The target was a putative secreted protein from Duffyella gerundensis.

Target sequence: MKNSVKASLVSGLFIAMGTFSQVQAEDVAGGTVRFLGTVVNGACAVDAGDVDKVVQMGQVRVADFNGTAGTPAKLRQDVDIKLLDCDTSVAQTAAVTFKGTGSPGYNGILSAGFGAGAATGVGIQLFDTTGEPLLLNTRSTATQLIDGTNTLHFRAGYISVSDTVTPGNADATATFDITYA

Starting minibinder sequence: SDSSSFDAYRRIIRKALASLLDEFERLQAAFDNLRRSADDPDALDELQAEMDELRAELDELRAEDDDDVDEFYEEYQEIAYRYDEIYEEYIEAR

In silico complex, binder last:
Amino acid sequence: MKNSVKASLVSGLFIAMGTFSQVQAEDVAGGTVRFLGTVVNGACAVDAGDVDKVVQMGQVRVADFNGTAGTPAKLRQDVDIKLLDCDTSVAQTAAVTFKGTGSPGYNGILSAGFGAGAATGVGIQLFDTTGEPLLLNTRSTATQLIDGTNTLHFRAGYISVSDTVTPGNADATATFDITYA
Amino acid sequence: SDSSSFDAYRRIIRKALASLLDEFERLQAAFDNLRRSADDPDALDELQAEMDELRAELDELRAEDDDDVDEFYEEYQEIAYRYDEIYEEYIEAR
């Protein structure tokens, strides 16, 4: 039996005699981790970041709408939906339907602003992968898929739906469905 | 908020409608190729009739008055839905 006492004795003598103090570790309540996800039956899987997507629309000025309904803001933001693990033997195309509440009098334009202090007279115009207008609750043009990763490039921009726009939050929510064919 | 406030929205709907017509014309060309190469072209007669009906509906909506924008949007949605059904029938027949 080999003895390794040499290193232990030296360390024990220095520590035990001079600075012997032991702080006991304490268990402190941490937090909760939630794991959220789904299993789907389709040709592709939506990237986790795009299942609950947040699009930063930025700020637009009331003056950008020029006191005239139907005036688009200059900036359009990308609304990219990434499809992973696409299997073109299952389906060859994908199309997207954006669903939500239409603006009053502009039912194909997504309503923006909710609650006290909301902006009024603005909505969100959606644009298809072609750059042409995409109306709410209608299916986009079908995009041809490749095996593996595909990205569907939509865009969104603010548009006035009244001659009078008032400032405030202009947040909006839409859901989307994907049709594989 | 008045009638002039809807002119831009009418143009947006008409651009979407023009885009749908372009898609339909591509589908028509694809269907014509399918029919020319089919072992039994007569099996496609019902789909041909549905496509002919949709073309007539598209032409009618394009020519239609858009004064009532809510109605015009709803009619566009109905035709877009019909196109989606025909597209899926084409995919199944292909």

All structures and outcomes here come from comparing computationally predicted interfaces, and none was measured.

## Design 1: Ala16

Binder alanine 16, which sat in helix 1 against the target's Leu135, was changed to methionine. This was computed to be strongly unfavorable relative to the starting design. No reliable binding pose emerged, perhaps because the helix lay too close to Leu135 to admit a long side chain.

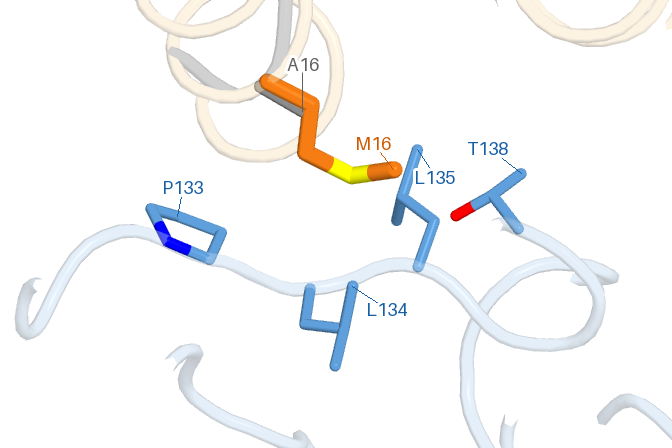
Alanine 16 to methionine near target Pro133, Leu134, Leu135 and Thr138, with the old side chain gray, the new one orange and the target residues blue. Each close-up shows one of several predicted models, with close polar atoms joined by dashes; some don't hold up in repeat predictions, and the text doesn't count them.

## Design 2: Ala8

Again from the starting design, alanine 8 in helix 1, resting on target Gly70, became leucine. The computed effect was highly unfavorable, and the binder could not be placed with confidence. Packing against glycine means packing against backbone, which probably left room for a methyl group and little more.

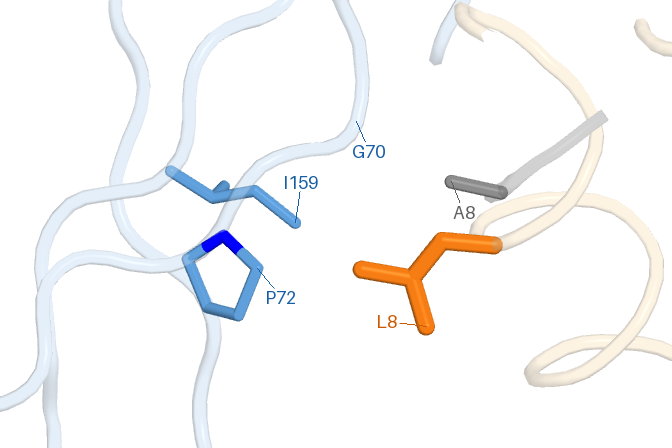
Alanine 8 to leucine, with target Gly70, Pro72 and Ile159.

## Design 3: Phe6 and Tyr9

Two helix 1 substitutions came together: phenylalanine 6 to methionine and tyrosine 9 to tryptophan. Phe6 had touched Gly105 and Tyr106 in a target loop, where Tyr9 packed against Tyr106 and Ile109 and hydrogen-bonded to the backbone of Asn107 and Gly108.

The pair was computed to be neutral and was not kept. Met6 touched only Tyr106. Trp9 spread over target residues 106 to 109 and Leu135 and bonded to the Gly105 backbone, while binder Ile13 lost Leu135. The larger ring's coverage may have just balanced the losses.

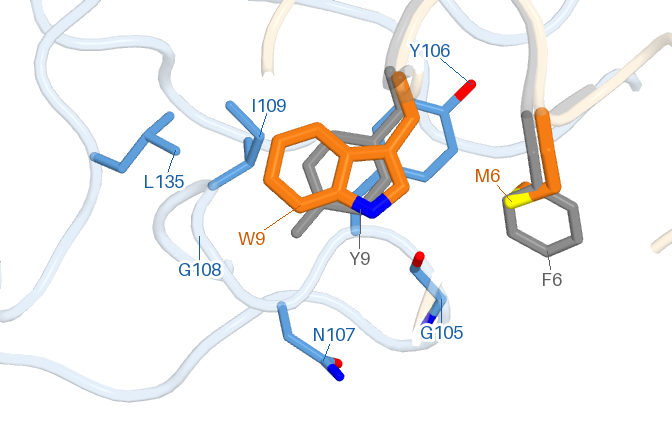
Tyrosine 9 to tryptophan and phenylalanine 6 to methionine, with target Gly105 through Ile109 and Leu135.

## Design 4: Arg26

Arginine 26 to glutamate reversed the charge of a helix 1 residue that had no consistent contact with the target. It was computed to be very unfavorable, leaving no dependable pose. Direct contacts did not explain this, though the extra negative charge might have disturbed the binder's fold or its approach to the target.

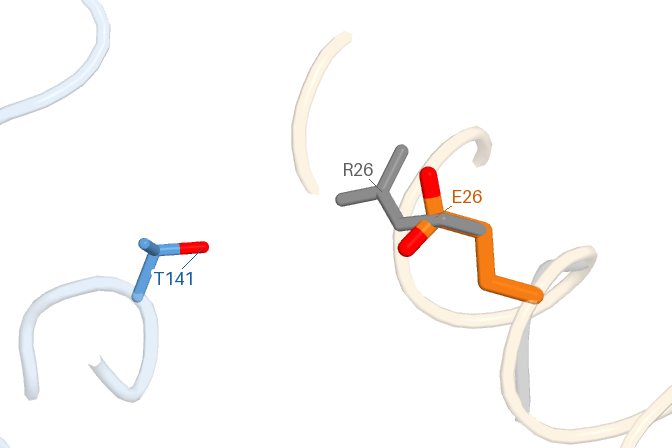
Arginine 26 to glutamate, with target Thr141.

## Design 5: Ser5

Serine 5, whose backbone hydrogen-bonded to target Tyr106 from early in helix 1, was changed to glycine. The substitution was computed to be favorable, and this design became the running best.

Gly5 formed a backbone-to-backbone hydrogen bond with target Ala69, and binder Ser4 also bonded to the Ala69 backbone, while Phe6 lost target Gly105. Glycine usually costs helix stability, but near the terminus its flexibility may have let the chain settle more comfortably.

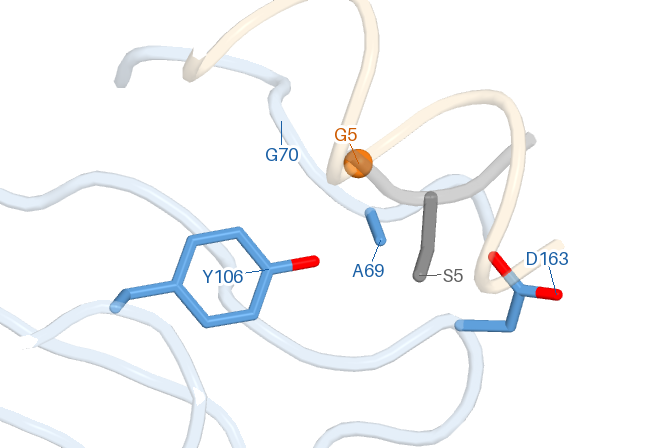
Serine 5 to glycine, with target Ala69, Gly70, Tyr106 and Asp163.

## Design 6: Asp2 and Arg11

With Gly5 carried forward, helix 1 received aspartate 2 to serine and arginine 11 to glycine. Asp2 had only grazed target Tyr106 and Asp163, and Arg11 had no regular partner on the target.

The computed result was neutral, so neither was retained. The Ser2 backbone bonded to Asp163, Gly11 stayed out of the interface, and the bonds from Ser4 and Gly5 to target Ala69 disappeared. Gains and losses may have cancelled, or those bonds mattered little.

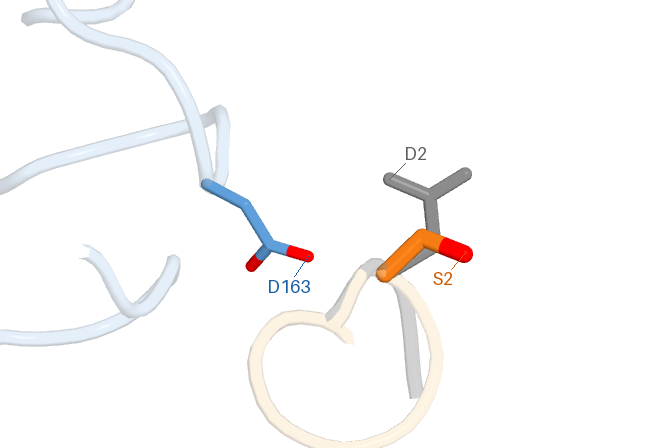
Aspartate 2 to serine, with target Asp163.

## Design 7: Gly5 and Ala16

This design combined glycine 5 to glutamate, at the backbone link to target Ala69, with alanine 16 to isoleucine, against target Leu135. Together they were computed to be strongly unfavorable, and no trustworthy complex was predicted. Crowding at position 16 would agree with the methionine result, but the glutamate could also have been responsible.

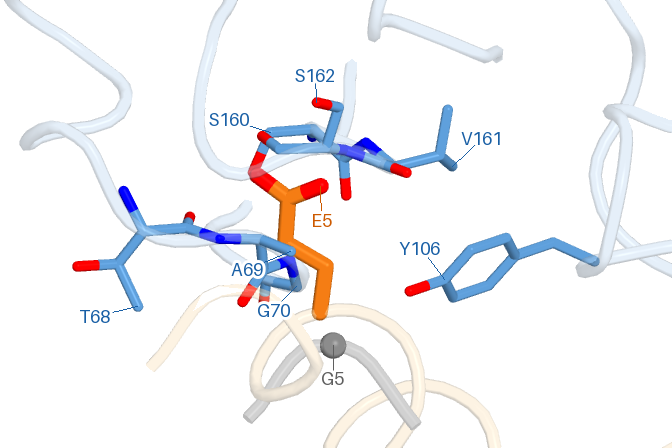
Glycine 5 to glutamate, with target Thr68 through Gly70, Tyr106 and Ser160 through Ser162.

## Design 8: Gln77

In helix 3, glutamine 77, which lightly brushed target Leu136, Asn137 and Thr138, became tyrosine. Against the running best, this was computed to be unfavorable. Tyr77 packed against Asn137 and Thr138, and binder Glu23 gained a hydrogen bond to the backbone of target Ala142, so the contacts offered no explanation for the decline.

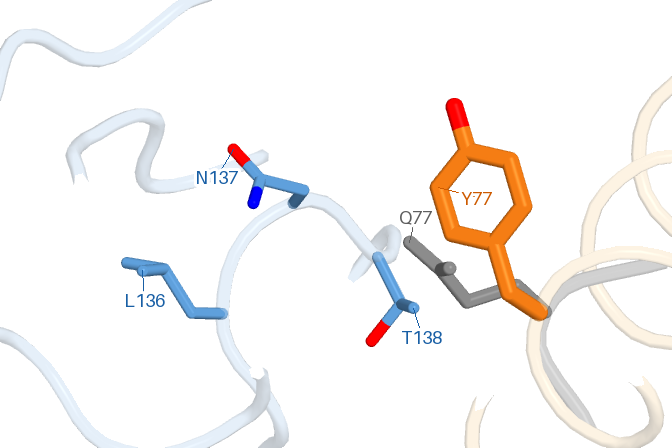
Glutamine 77 to tyrosine, with target Leu136, Asn137 and Thr138.

## Design 9: Phe6 and Tyr73

Phenylalanine 6 to glutamine was paired with tyrosine 73 to aspartate. Phe6 had leaned on target Tyr106. Tyr73, in helix 3, had bridged two target loops, touching Asn107, Gly108 and Leu135 and hydrogen-bonding to the Leu136 backbone.

The combination was computed to be unfavorable. Gln6 scarcely reached Tyr106, Asp73 held only Asn107, through packing and a backbone hydrogen bond, and the binder shifted. Its Ser4, Ala8 and Tyr9 lost contacts, while others appeared, including a salt bridge from Lys15 to target Glu132. These apparently could not replace the lost aromatic packing, although neither substitution could be singled out.

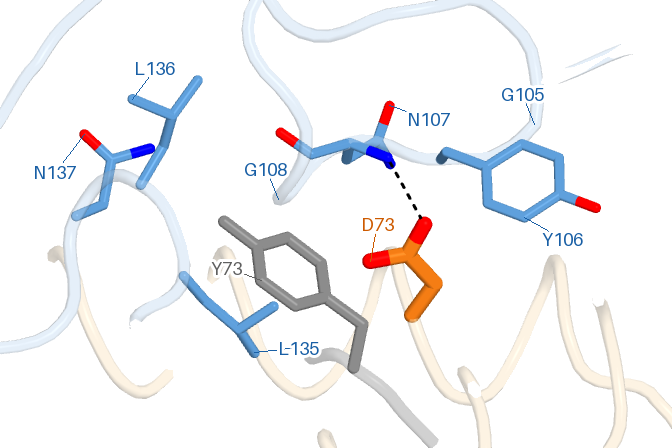
Tyrosine 73 to aspartate, with target Gly105 through Gly108 and Leu135 through Asn137.

## Design 10: Asp84

Aspartate 84 to alanine altered a helix 3 residue that packed against target Arg139 and formed a salt bridge with it. The computed outcome was unfavorable.

Ala84 still touched Arg139 but could not pair with its charge, the likeliest cause. Binder Tyr87 and Ile91 also lost target Thr93 and Ala181, respectively, and new contacts from Phe6 and Gln77 did not compensate.

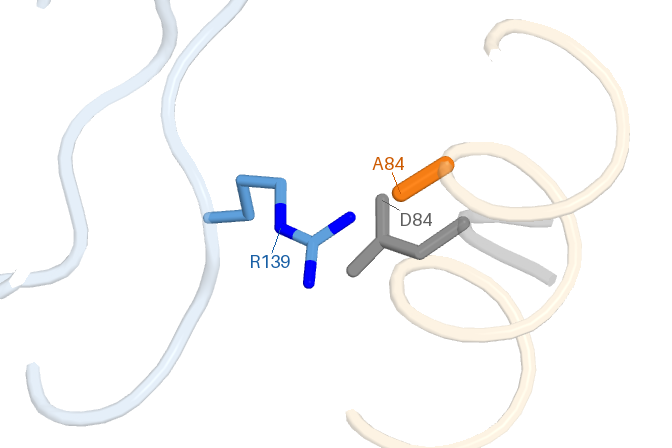
Aspartate 84 to alanine, with target Arg139.

## Design 11: Tyr73

Tyrosine 73, spanning the target's Asn107 and Leu135 loops, was changed to alanine on its own. This was computed to be highly unfavorable, with no credible pose. A methyl group can supply neither the ring's packing nor the hydroxyl's hydrogen bonding, which suggested that Tyr73 was an anchor.

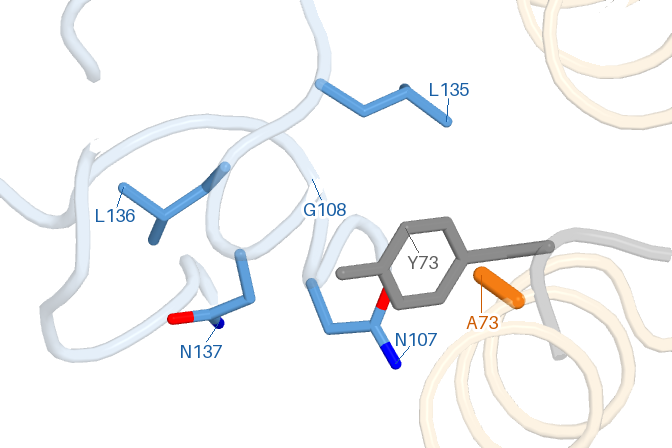
Tyrosine 73 to alanine, with target Asn107, Gly108 and Leu135 through Asn137.

## Design 12: Ser19 and Glu88

Serine 19 to leucine in helix 1 accompanied glutamate 88 to proline in helix 3. Ser19 had touched target Glu132, and Glu88 had formed a salt bridge with target Arg139.

The pair was computed to be very unfavorable, and the binder's placement became uncertain. Proline removes the charge and tends to break helices, making it a plausible cause, but a bulky leucine beside Glu132 could also have hurt.

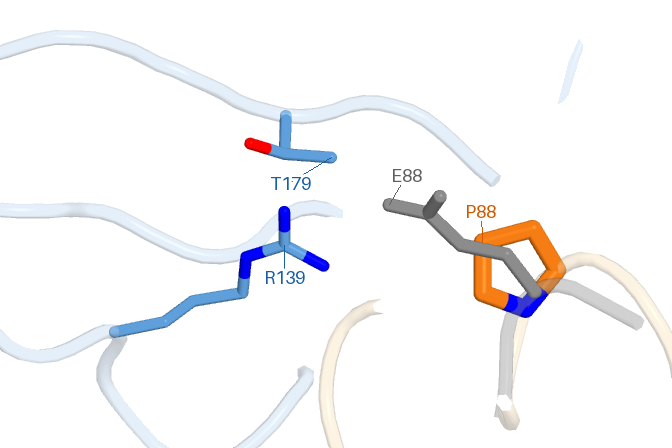
Glutamate 88 to proline, with target Arg139 and Thr179.

## Design 13: Ala80 and Glu88

Helix 3 received alanine 80 to lysine and glutamate 88 to aspartate. Ala80 had made no lasting target contact, whereas Glu88 had paired with target Arg139. The design was computed to be favorable, and both substitutions joined Gly5 in the running best.

Lys80 reached the Arg139 backbone with a hydrogen bond, and Asp88 preserved the salt bridge on a shorter side chain. Fuller engagement of Arg139 probably outweighed the loss of hydrogen bonds to target Ala69 and Thr93, though neither substitution was tested alone.

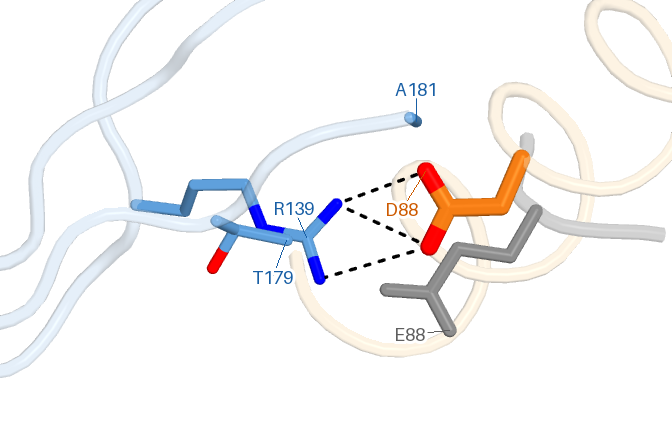
Glutamate 88 to aspartate, with target Arg139, Thr179 and Ala181.

## Design 14: Asp2

In the new running best, aspartate 2 lay near the similarly charged target Asp163. Changing it to serine was computed to be neutral, so Asp2 stayed. Ser2 hydrogen-bonded to Asp163, but binder Ser1 lost its backbone bond to that residue, which looked like an even trade.

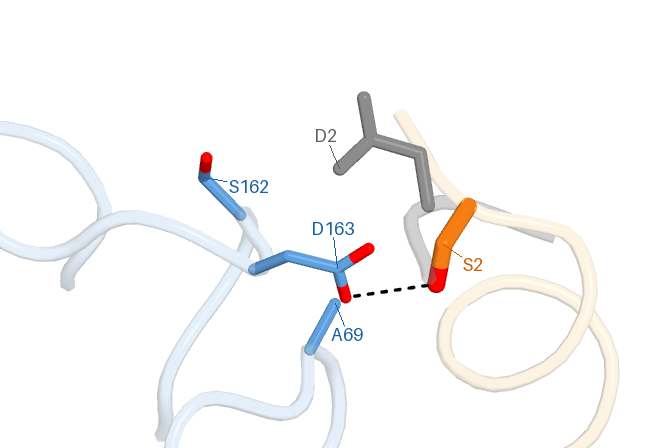
Aspartate 2 to serine, with target Ala69, Ser162 and Asp163.

## Design 15: Ser4

Serine 4 in helix 1, by now only skimming target Thr68 and Ala69, became alanine. The computed effect was neutral, and the running best stood. Ala4 made the same faint contacts, suggesting that the hydroxyl had contributed little in this background.

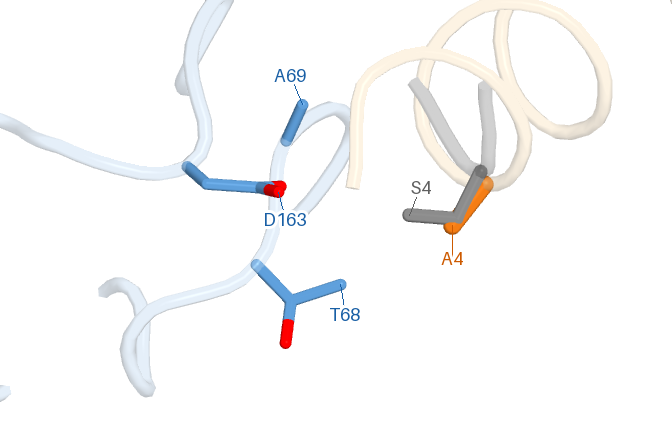
Serine 4 to alanine, with target Thr68, Ala69 and Asp163.

## Design 16: Lys15 and Gln77

Lysine 15 to arginine in helix 1 was combined with glutamine 77 to tyrosine. Lys15 had rested on target Pro133, and Gln77 had marginal contact with target Leu136 through Thr138.

The pair was computed to be neutral and was not adopted. Arg15 kept Pro133 and added a salt bridge to target Glu132, while Tyr77 again lay against Asn137 and Thr138. The bridge may have offset the tyrosine's earlier cost, but the background had also changed since design 8.

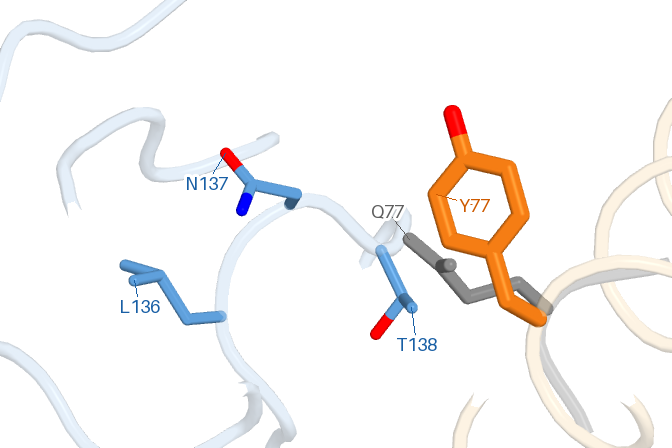
Glutamine 77 to tyrosine, beside target Leu136, Asn137 and Thr138.

## What the predictions favored

Design 13 was the best overall, carrying serine 5 to glycine, alanine 80 to lysine and glutamate 88 to aspartate. It was computed to be far more favorable than the start, with a confidently predicted interface.

Final sequence: SDSSGFDAYRRIIRKALASLLDEFERLQAAFDNLRRSADDPDALDELQAEMDELRAELDELRAEDDDDVDEFYEEYQEIKYRYDEIYDEYIEAR

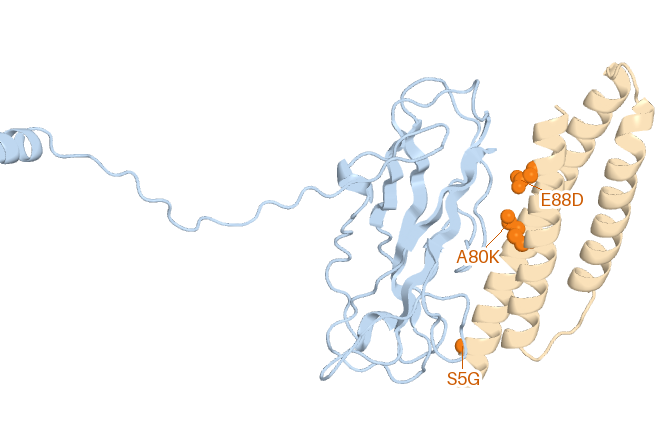
The final complex, with the target pale blue, the binder pale orange and side chains that differ from the start as orange spheres.

The predictions favored two helices covering the target's loops around Tyr106, Leu135 and Arg139. Aromatic residues at binder positions 9 and 73 combined packing with hydrogen bonds to loop backbone. Tyrosine was preferred at 73, while 9 accepted tryptophan in a paired substitution. Ile13 and Tyr76, neither of them varied, helped surround target Leu135. Target Arg139 was best served by acidic side chains at 84 and 88, with Lys80 reaching its backbone. Along helix 1, small residues were favored: glycine at 5 and alanine at 8 and 16.

The predictions argued against bulk at 8 or 16, removing the ring at 73 or the charge at 84, glutamate at 26, and tyrosine alone at 77. Proline within helix 3 was also suspect, although it was never tested alone. The small substitutions at positions 2 and 4 made little difference.